Minibinder design against an insect RNase H type-1 domain-containing protein

Target, an RNase H type-1 domain-containing protein from Endopterygota: MSKYGGFQKDADGFVQVYTDGSCEGNGTANASAGYGVYFGDKHPLNTSQPVSGRATNNCGEIQAATRALQLAREQGVDRVAINTDSKFLIDSATKWVPGWKQNDWTLANGGPVKNKSDFVALDREMSRGGMQVKWNHVDAHRGNHGNERADQLARKGSEMYRNQRR

Starting binder, 81 residues: DDDDSDSDSDSDGELSEEEEYLRYAADMYLRYVRKNKLDQKEAVKLFEKLFSEDQRMMLKAMYGNPEGMSVEELVEALLRR

Structure prediction before any mutation:
């Protein structure tokens, strides 16, 4: 059994991945943020990373999804289900980004889309072809094992962020 | 964890997680109202369907005065932007 081939799949063949962001002190100068990507217990692709850029939970959510797609693609996966407790991530990926792309990344009131670089990176991964992506919302407080493990990985990523701020 | 901490201190204009969601959700609402040319009554009805009382209070704080502003006044303020 290959360590890199032990993906869990749903009935339609979508590889299951759980993503989460974590942020301490959100909105303050001392905020730290990280993200987690969970493919399964002891899976070699499980990842904890500090958020790049400004430390917010929503940045972590976007970056986690982008990283999950990159990791799956590197393994030849062509069907991925992102399991997340973030309505922000799901709505941005499925509803808001398509609209913003048509309006040159400008809000209806004429203001700019914040976090544009993170959204563009996610959109690029989703748009490269060769991979179908679907989105599953999971409740953070319902004892979902994958979501809990993604949260643990994300908190570890936030700790890494904090430790890098010397 | 206690994500109730204030996000209004010395941050570089970063919105709280909930405020950031509402900014983008309100953007989509405004786009829909303008594209479909909803009248004020229709726009208010849709707004009340899409946003909870707590979310409406946050939107009032973001775009106006959270006390004394009706939903009708908030929708008008959003549409005038």
């Amino acid at each position: 059994m290959s360590k890199y081939g032990g993906f869990q799949k749903d009935a339609d063949g979508f590889v299951q991945v759980y993503t989460d962001g974590s942020c301490e002190g959100n909105g303050t100068a001392n905020a730290s943020a990280g993200y987690g990507v969970y493919f399964g217990d002891k899976h070699p692709l499980n990842t904890s990373q500090p958020v790049s850029g400004r430390a917010t939970n929503n940045c972590g959510e976007i970056q986690a999804a982008t990283r999950a797609l990159q990791l799956a693609r590197e393994q030849g996966v062509d069907r991925v289900a992102i399991n997340t407790d973030s309505k922000f991530l799901i709505d941005s990926a499925t509803k808001w980004v398509p609209g913003w792309k048509q309006n040159d990344w400008t809000l209806a009131n004429g203001g700019p889309v914040k976090n544009k670089s993170d959204f563009v990176a996610l959109d690029r991964e989703m748009s490269r072809g060769g991979m179908q992506v679907k989105w599953n919302h999971v409740d953070a407080h319902r004892g979902n094992h994958g979501n809990e493990r993604a949260d643990q990985l994300a908190r570890k990523g936030s700790e890494m962020y904090r430790n890098q701020r010397r | 964890d206690d994500d109730d901490s204030d996000s209004d201190s010395d941050s570089d204009g970063e919105l709280s997680e909930e405020e950031e969601y509402l900014r983008y959700a309100a953007d989509m609402y405004l786009r829909y109202v303008r594209k479909n040319k909803l009248d004020q009554k229709e726009a208010v009805k849709l707004f009340e369907k899409l946003f909870s009382e707590d979310q409406r209070m946050m939107l009032k704080a973001m775009y106006g005065n959270p006390e004394g502003m009706s939903v009708e006044e908030l929708v008008e303020a959003l549409l005038r932007r």

The site on the target combines helical residues, including Asn57, Asn58, Phe88, Trp96 and Trp100, with loops around Asn26, Arg54 and Thr106 to Asn115. All structures and binding effects here are computed predictions, not laboratory findings.

Each trial mutates the parent sequence, meaning the best binder so far. The first parent is the starting binder, which has no reliably predicted position on the target.

Trial 1 puts threonine in place of Ser9, in the binder's N-terminal loop, and leucine in place of Tyr24, in its first helix. The variant is predicted to bind less tightly than the parent sequence. Leucine gives up an aromatic ring and a hydroxyl, but neither binder docks convincingly, so contacts cannot explain the result.

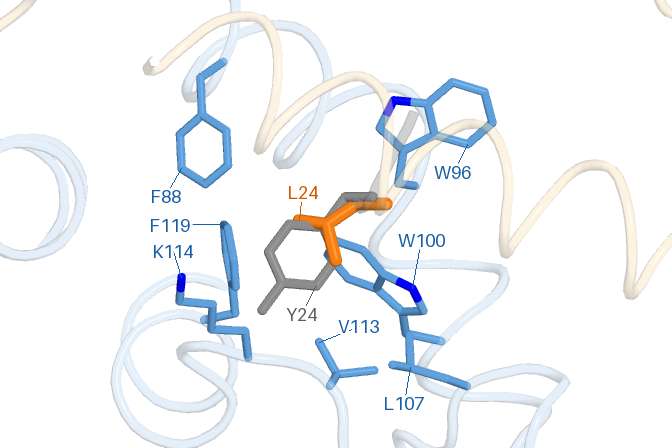
Leucine in place of Tyr24 near target Phe88, Trp96 and Trp100, with the old side chain gray, the new one orange and target residues blue. Throughout, dashed lines are the polar contacts of just the one model drawn; the discussion ignores those that don't recur across predictions.

Trial 2 has asparagine in place of loop residue Asp6 and histidine in place of Glu17 in the first helix. Relative to the parent, it is predicted to bind worse. Two negative charges go, and the placement stays uncertain.

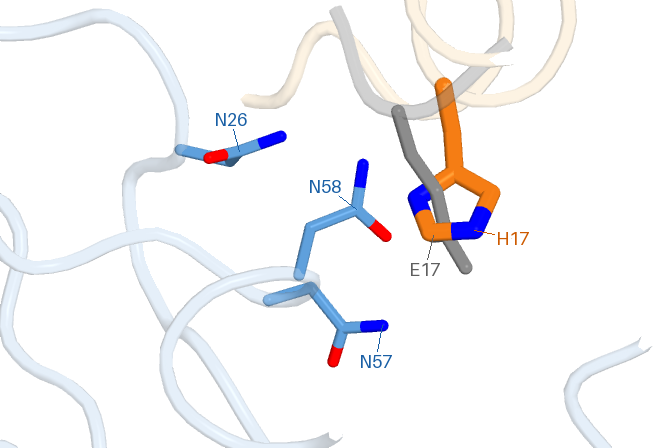
Histidine in place of Glu17, with target Asn26, Asn57 and Asn58.

Trial 3 uses aspartate in place of Glu20 and tryptophan in place of Tyr24, both in the first helix. Predicted affinity is diminished. The shorter acid and larger ring produce no dependable interface to interpret.

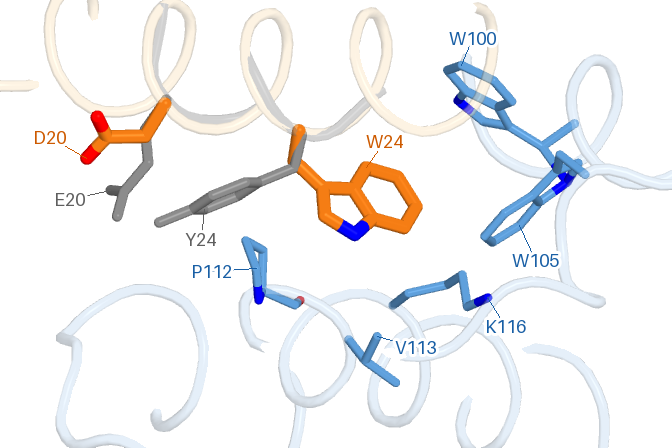
Aspartate at 20 and tryptophan at 24 near target Trp100, Trp105 and Val113, with the parent overlaid on the new pose.

Trial 4 puts alanine in place of loop residue Ser5 and methionine in place of Asp27 in the first helix. Modelled affinity falls. Both side chains become nonpolar, and the binder still finds no settled position.

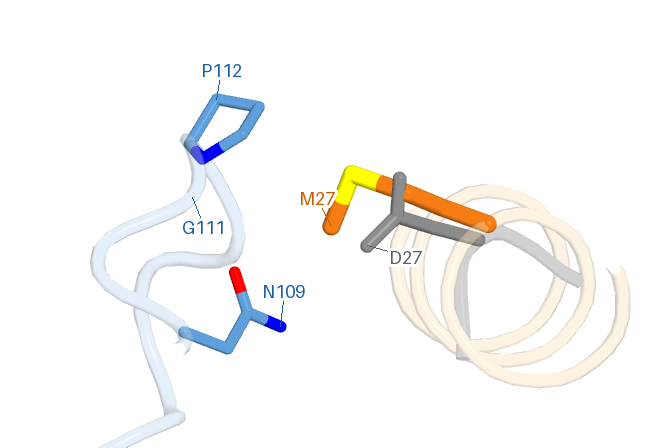
Methionine in place of Asp27 near target Asn109, Gly111 and Pro112, with the parent overlaid on the new pose.

Trial 5 has asparagine in place of Glu20 and arginine in place of Tyr24. This is predicted to leave the binder holding the target less tightly. The helix becomes more positive and loses a ring, with no trustworthy contacts to show which matters.

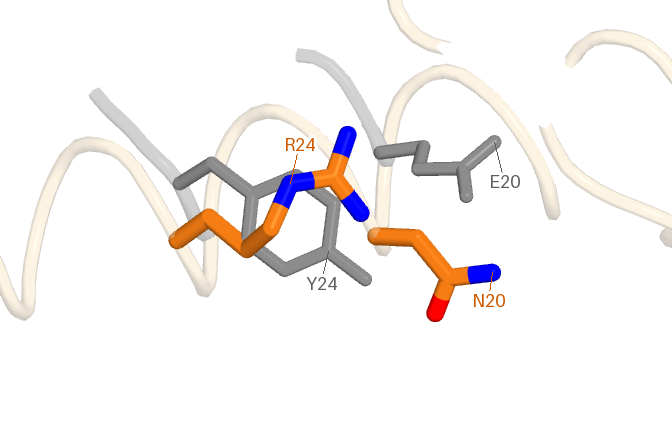
Asparagine at 20 and arginine at 24, with the parent overlaid on the new pose and no target residue close enough to draw.

Trial 6 uses asparagine in place of loop residue Ser7 and tryptophan in place of Tyr21 in the first helix. The resulting binder is expected to grip less firmly than the parent. Even with the bigger aromatic surface, docking remains unresolved.

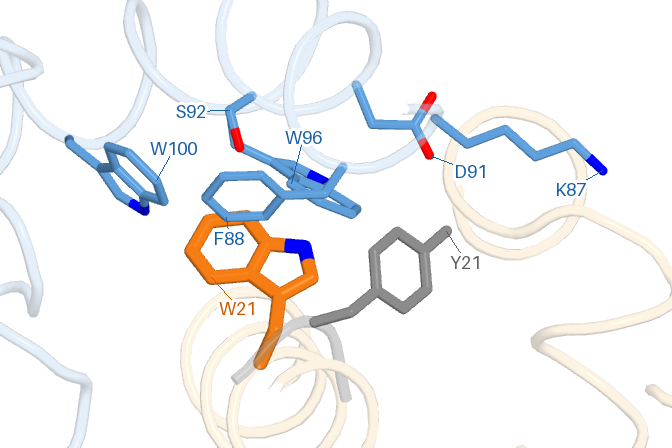
Tryptophan in place of Tyr21, with target Lys87, Phe88, Asp91 and Trp96.

Trial 7 pairs alanine in place of Glu14, in the loop before the first helix, with tryptophan in place of Tyr24. The variant is expected to bind less tightly. Tryptophan at 24 has now accompanied two setbacks, though never alone or in a reliable complex.

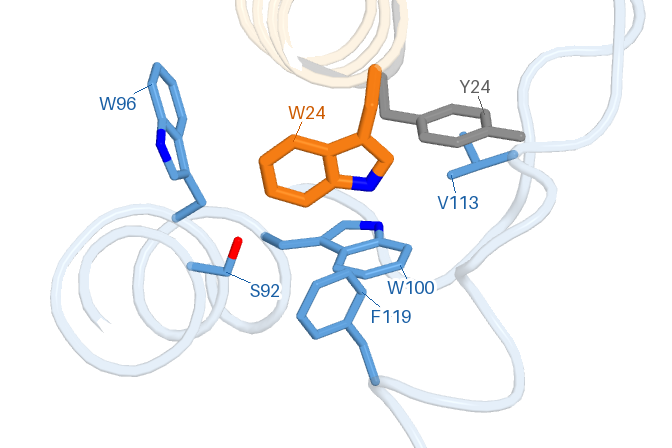
Tryptophan in place of Tyr24 near target Trp96, Trp100 and Phe119, with the parent overlaid on the new pose.

Trial 8 combines alanine in place of Glu14 with proline in place of Glu17. It is predicted to bind worse than the parent, again without a clear binding mode. The starting binder remains the parent sequence.

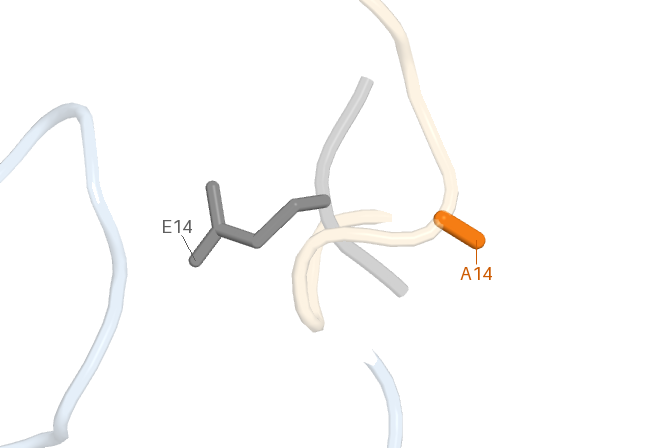
Alanine in place of Glu14, with the parent overlaid on the new pose and no target residue close enough to draw.

Trial 9 puts aspartate in place of Glu17 and tyrosine in place of Met28, both in the first helix. Predicted affinity is greatly improved, and the variant becomes the parent sequence. The binder now takes a definite position. Tyr28 rests against target Lys95 and Trp96, where a flat ring suits both the lysine's hydrocarbon stem and the indole. Asp17 only grazes target Asn26, Asn57 and Asn58. These contacts suggest a larger role for the tyrosine, but the mutations are not tested separately.

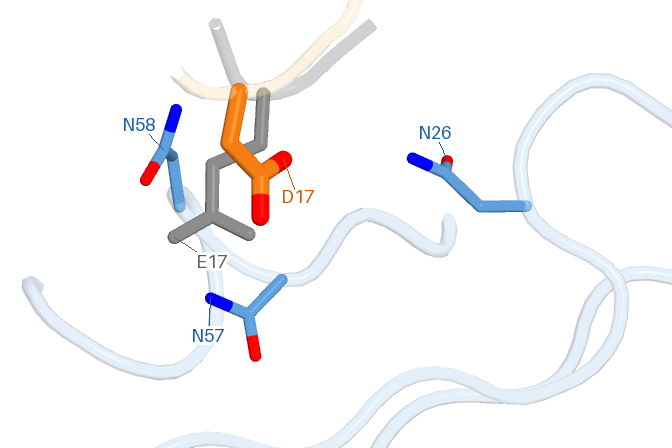
Aspartate in place of Glu17, with target Asn26, Asn57 and Asn58.

Trial 10 has methionine in place of Tyr24 and glutamate in place of Tyr28. Computed affinity falls sharply, and the parent stays. In the parent, Tyr24 nestles among target Phe88, Trp96, Trp100 and Leu107 and hydrogen bonds to the backbone of target Lys114. Methionine cannot donate that bond, and glutamate is a poor substitute for a ring lying against target Trp96. The defined pose disappears, plausibly because both aromatic anchors go at once.

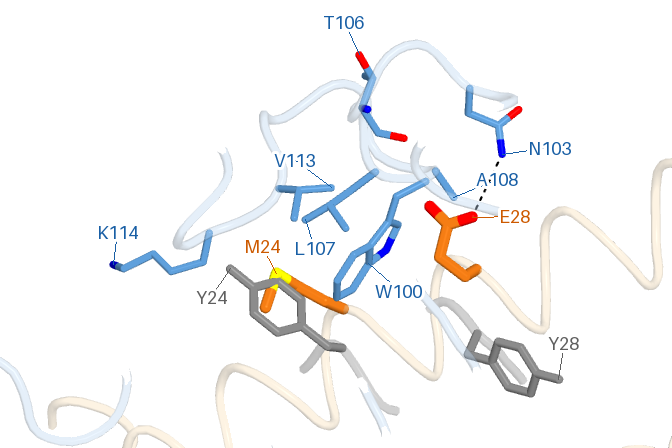
Methionine at 24 and glutamate at 28, with target Trp100, Leu107 and Lys114.

Trial 11 uses histidine in place of loop residue Asp12 and glutamate in place of Arg31 in the first helix. The pair is expected to leave the binder less tightly bound, so it is dropped. Asp12 forms a salt bridge with target Lys114, whereas His12 just brushes target Asn26. Arg31 hydrogen bonds to target Asn103 and the backbone of Thr106 and Leu107. Glutamate, shorter and unable to donate to backbone carbonyls, only skims target Asn103 and Ala108. Either loss could outweigh a new contact between binder Asp27 and target Ala108.

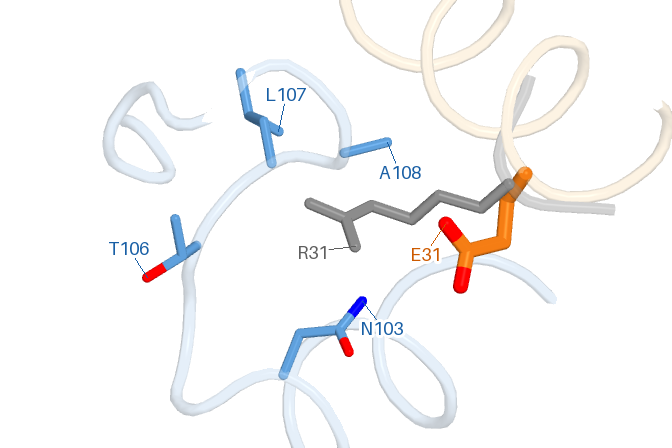
Glutamate in place of Arg31, with target Asn103, Thr106, Leu107 and Ala108.

Trial 12 puts proline in place of Asp17 and valine in place of Tyr63, in a later loop. This yields a binder predicted to grip far more firmly, and it becomes the parent sequence. Where aspartate makes glancing contact, Pro17 sits against target Asn26 and its backbone hydrogen bonds to target Asn58. Proline is well tolerated at the start of a helix and may steady it here. Binder Arg34 gains a hydrogen bond to the backbone of target Ala108, and binder Leu79 meets target Asn109. Meanwhile, binder Glu20 loses its packing against target Asn58 and its hydrogen bond to target Asn115.

Position 63 has no lasting target contact with either residue, though an indirect effect is possible. Proline at 17 also appears in the unsuccessful trial 8, which lacks Glu14 and Tyr28 and retains Tyr63, so any benefit seems to depend on context.

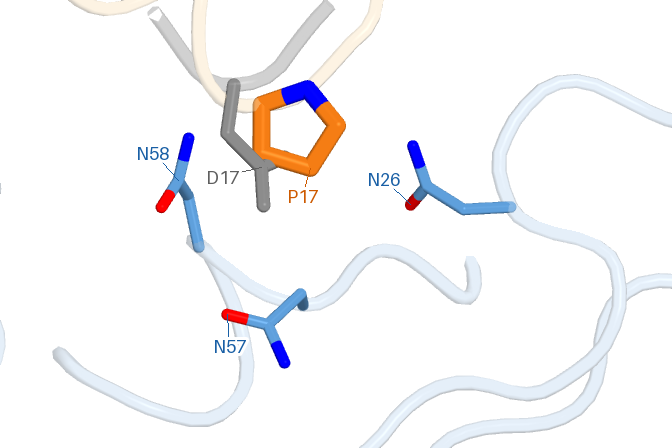
Proline in place of Asp17, with target Asn26, Asn57 and Asn58.

Trial 13 has leucine in place of Pro17 and phenylalanine in place of Leu79, in the fourth helix. The variant is predicted to bind much less tightly and is set aside. The binder shifts, and Leu17 touches target Asn57 instead of Asn26 and Asn58. Leu79 lies against target Leu107 and Asn109, but Phe79 keeps no stable contact. Both replacements are bulkier and may fit poorly, though their effects cannot be separated.

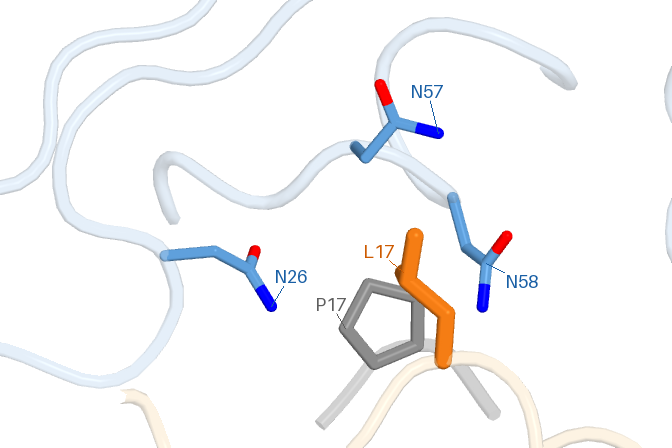
Leucine in place of Pro17, with target Asn26, Asn57 and Asn58.

Trial 14 uses leucine in place of Asp12 and arginine in place of Ala61, in the third helix. It is expected to bind about the same, and the parent is kept. Neither position holds a consistent target contact before or after, as Asp12 no longer has its salt bridge in this parent. A close approach between the positive charges of binder Arg23 and target Lys114 disappears without evident benefit.

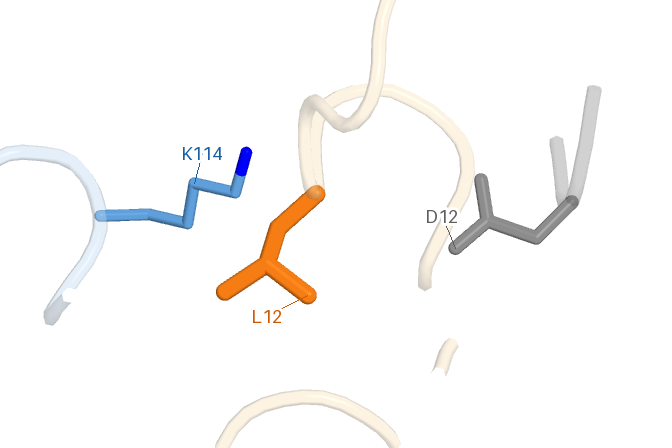
Leucine in place of Asp12 near target Lys114, with the parent overlaid on the new pose.

Trial 15 puts aspartate in place of Glu14 and threonine in place of Leu79. Predicted affinity is diminished, so neither is kept. Glu14 lies along target Gly27 and Arg54 and forms a salt bridge with the arginine. Aspartate keeps the charge but only brushes Gly27, apparently too short for the bridge. The smaller, more polar Thr79 loses leucine's contacts with target Leu107 and Asn109. Lost reach at either position could explain the decline.

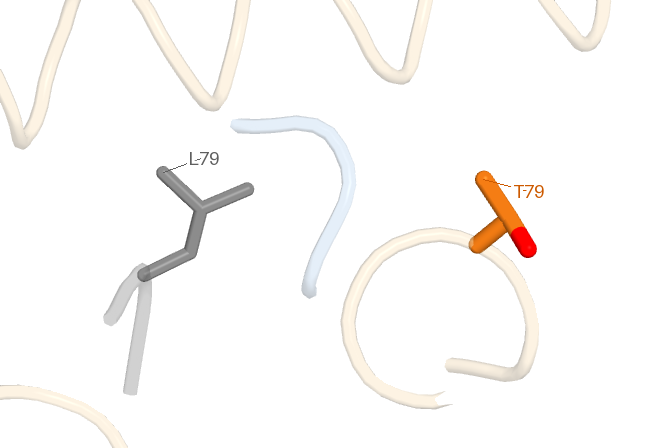
Threonine in place of Leu79, with the parent overlaid on the new pose and no target residue close enough to draw.

Trial 16 has lysine in place of Arg23 and glutamate in place of Leu30, both in the first helix. Modelled affinity falls steeply, and the parent stands. The variant no longer docks reliably. Lysine retains the positive charge that sits near target Lys114, while glutamate puts a charge where leucine covers target Ala108. Losing that nonpolar contact is a plausible cause, but neither mutation is isolated.

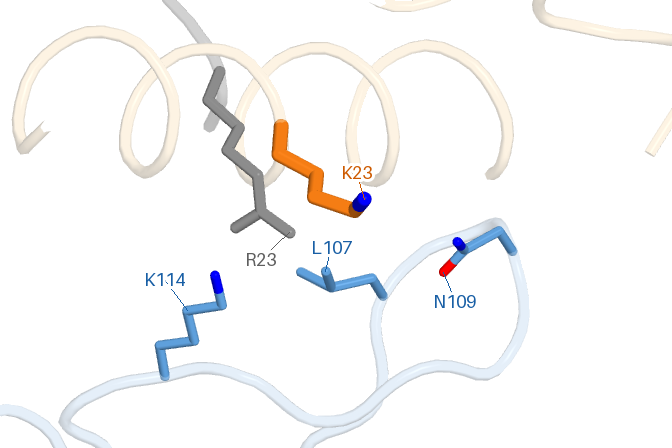
Lysine in place of Arg23 near target Leu107, Asn109 and Lys114, with the variant overlaid on the parent's pose.

The best design comes from trial 12, with proline in place of Glu17, tyrosine in place of Met28 and valine in place of Tyr63. It is predicted to bind far better than the starting binder, with a confidently modelled interface.

Final sequence: DDDDSDSDSDSDGELSPEEEYLRYAADYYLRYVRKNKLDQKEAVKLFEKLFSEDQRMMLKAMVGNPEGMSVEELVEALLRR

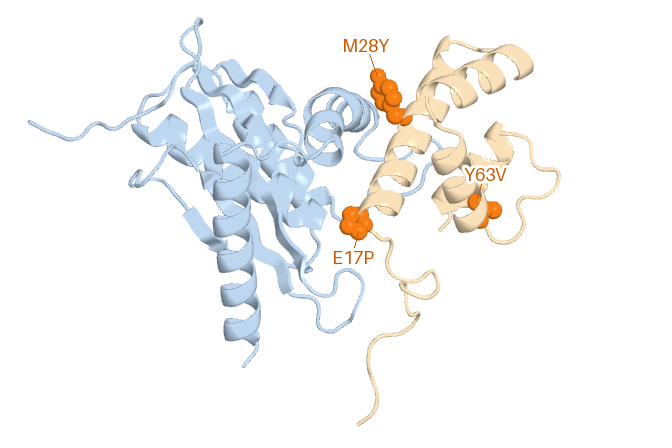
The whole final complex, with the target pale blue, the binder pale orange and side chains that differ from the start as orange spheres.

For this target, the predictions favor a binder helix with an aromatic face. Tyr21 meets target Lys87, Phe88 and Trp96 and hydrogen bonds to Asp91. Tyr24 sits in the hydrophobic patch around target Trp96, Trp100 and Phe119 while bonding to the Lys114 backbone, and Tyr28 covers target Lys95 and Trp96.

At the helix's start, the models favor a long acid at 14 for target Arg54, proline at 17 beside target Asn26, and a hydrogen-bonding side chain such as Glu20 for target Asn58. Farther along, binder Asp27 bonds to target Trp100 and the Ala108 backbone, and long donors at 31 and 34 reach the backbone of target Thr106 and Ala108. Leucines at 30 and 79 supply nonpolar contact with the same target loop. Positions 12 and 61 appear tolerant in the final design.

The predictions argue against removing the tyrosines at 24 and 28, placing acids at 30 or 31, shortening Glu14, exchanging Pro17 for leucine, or replacing Leu79 with phenylalanine or threonine. Each caution rests on paired mutations, so it is firmer for the tested combination than for any single residue.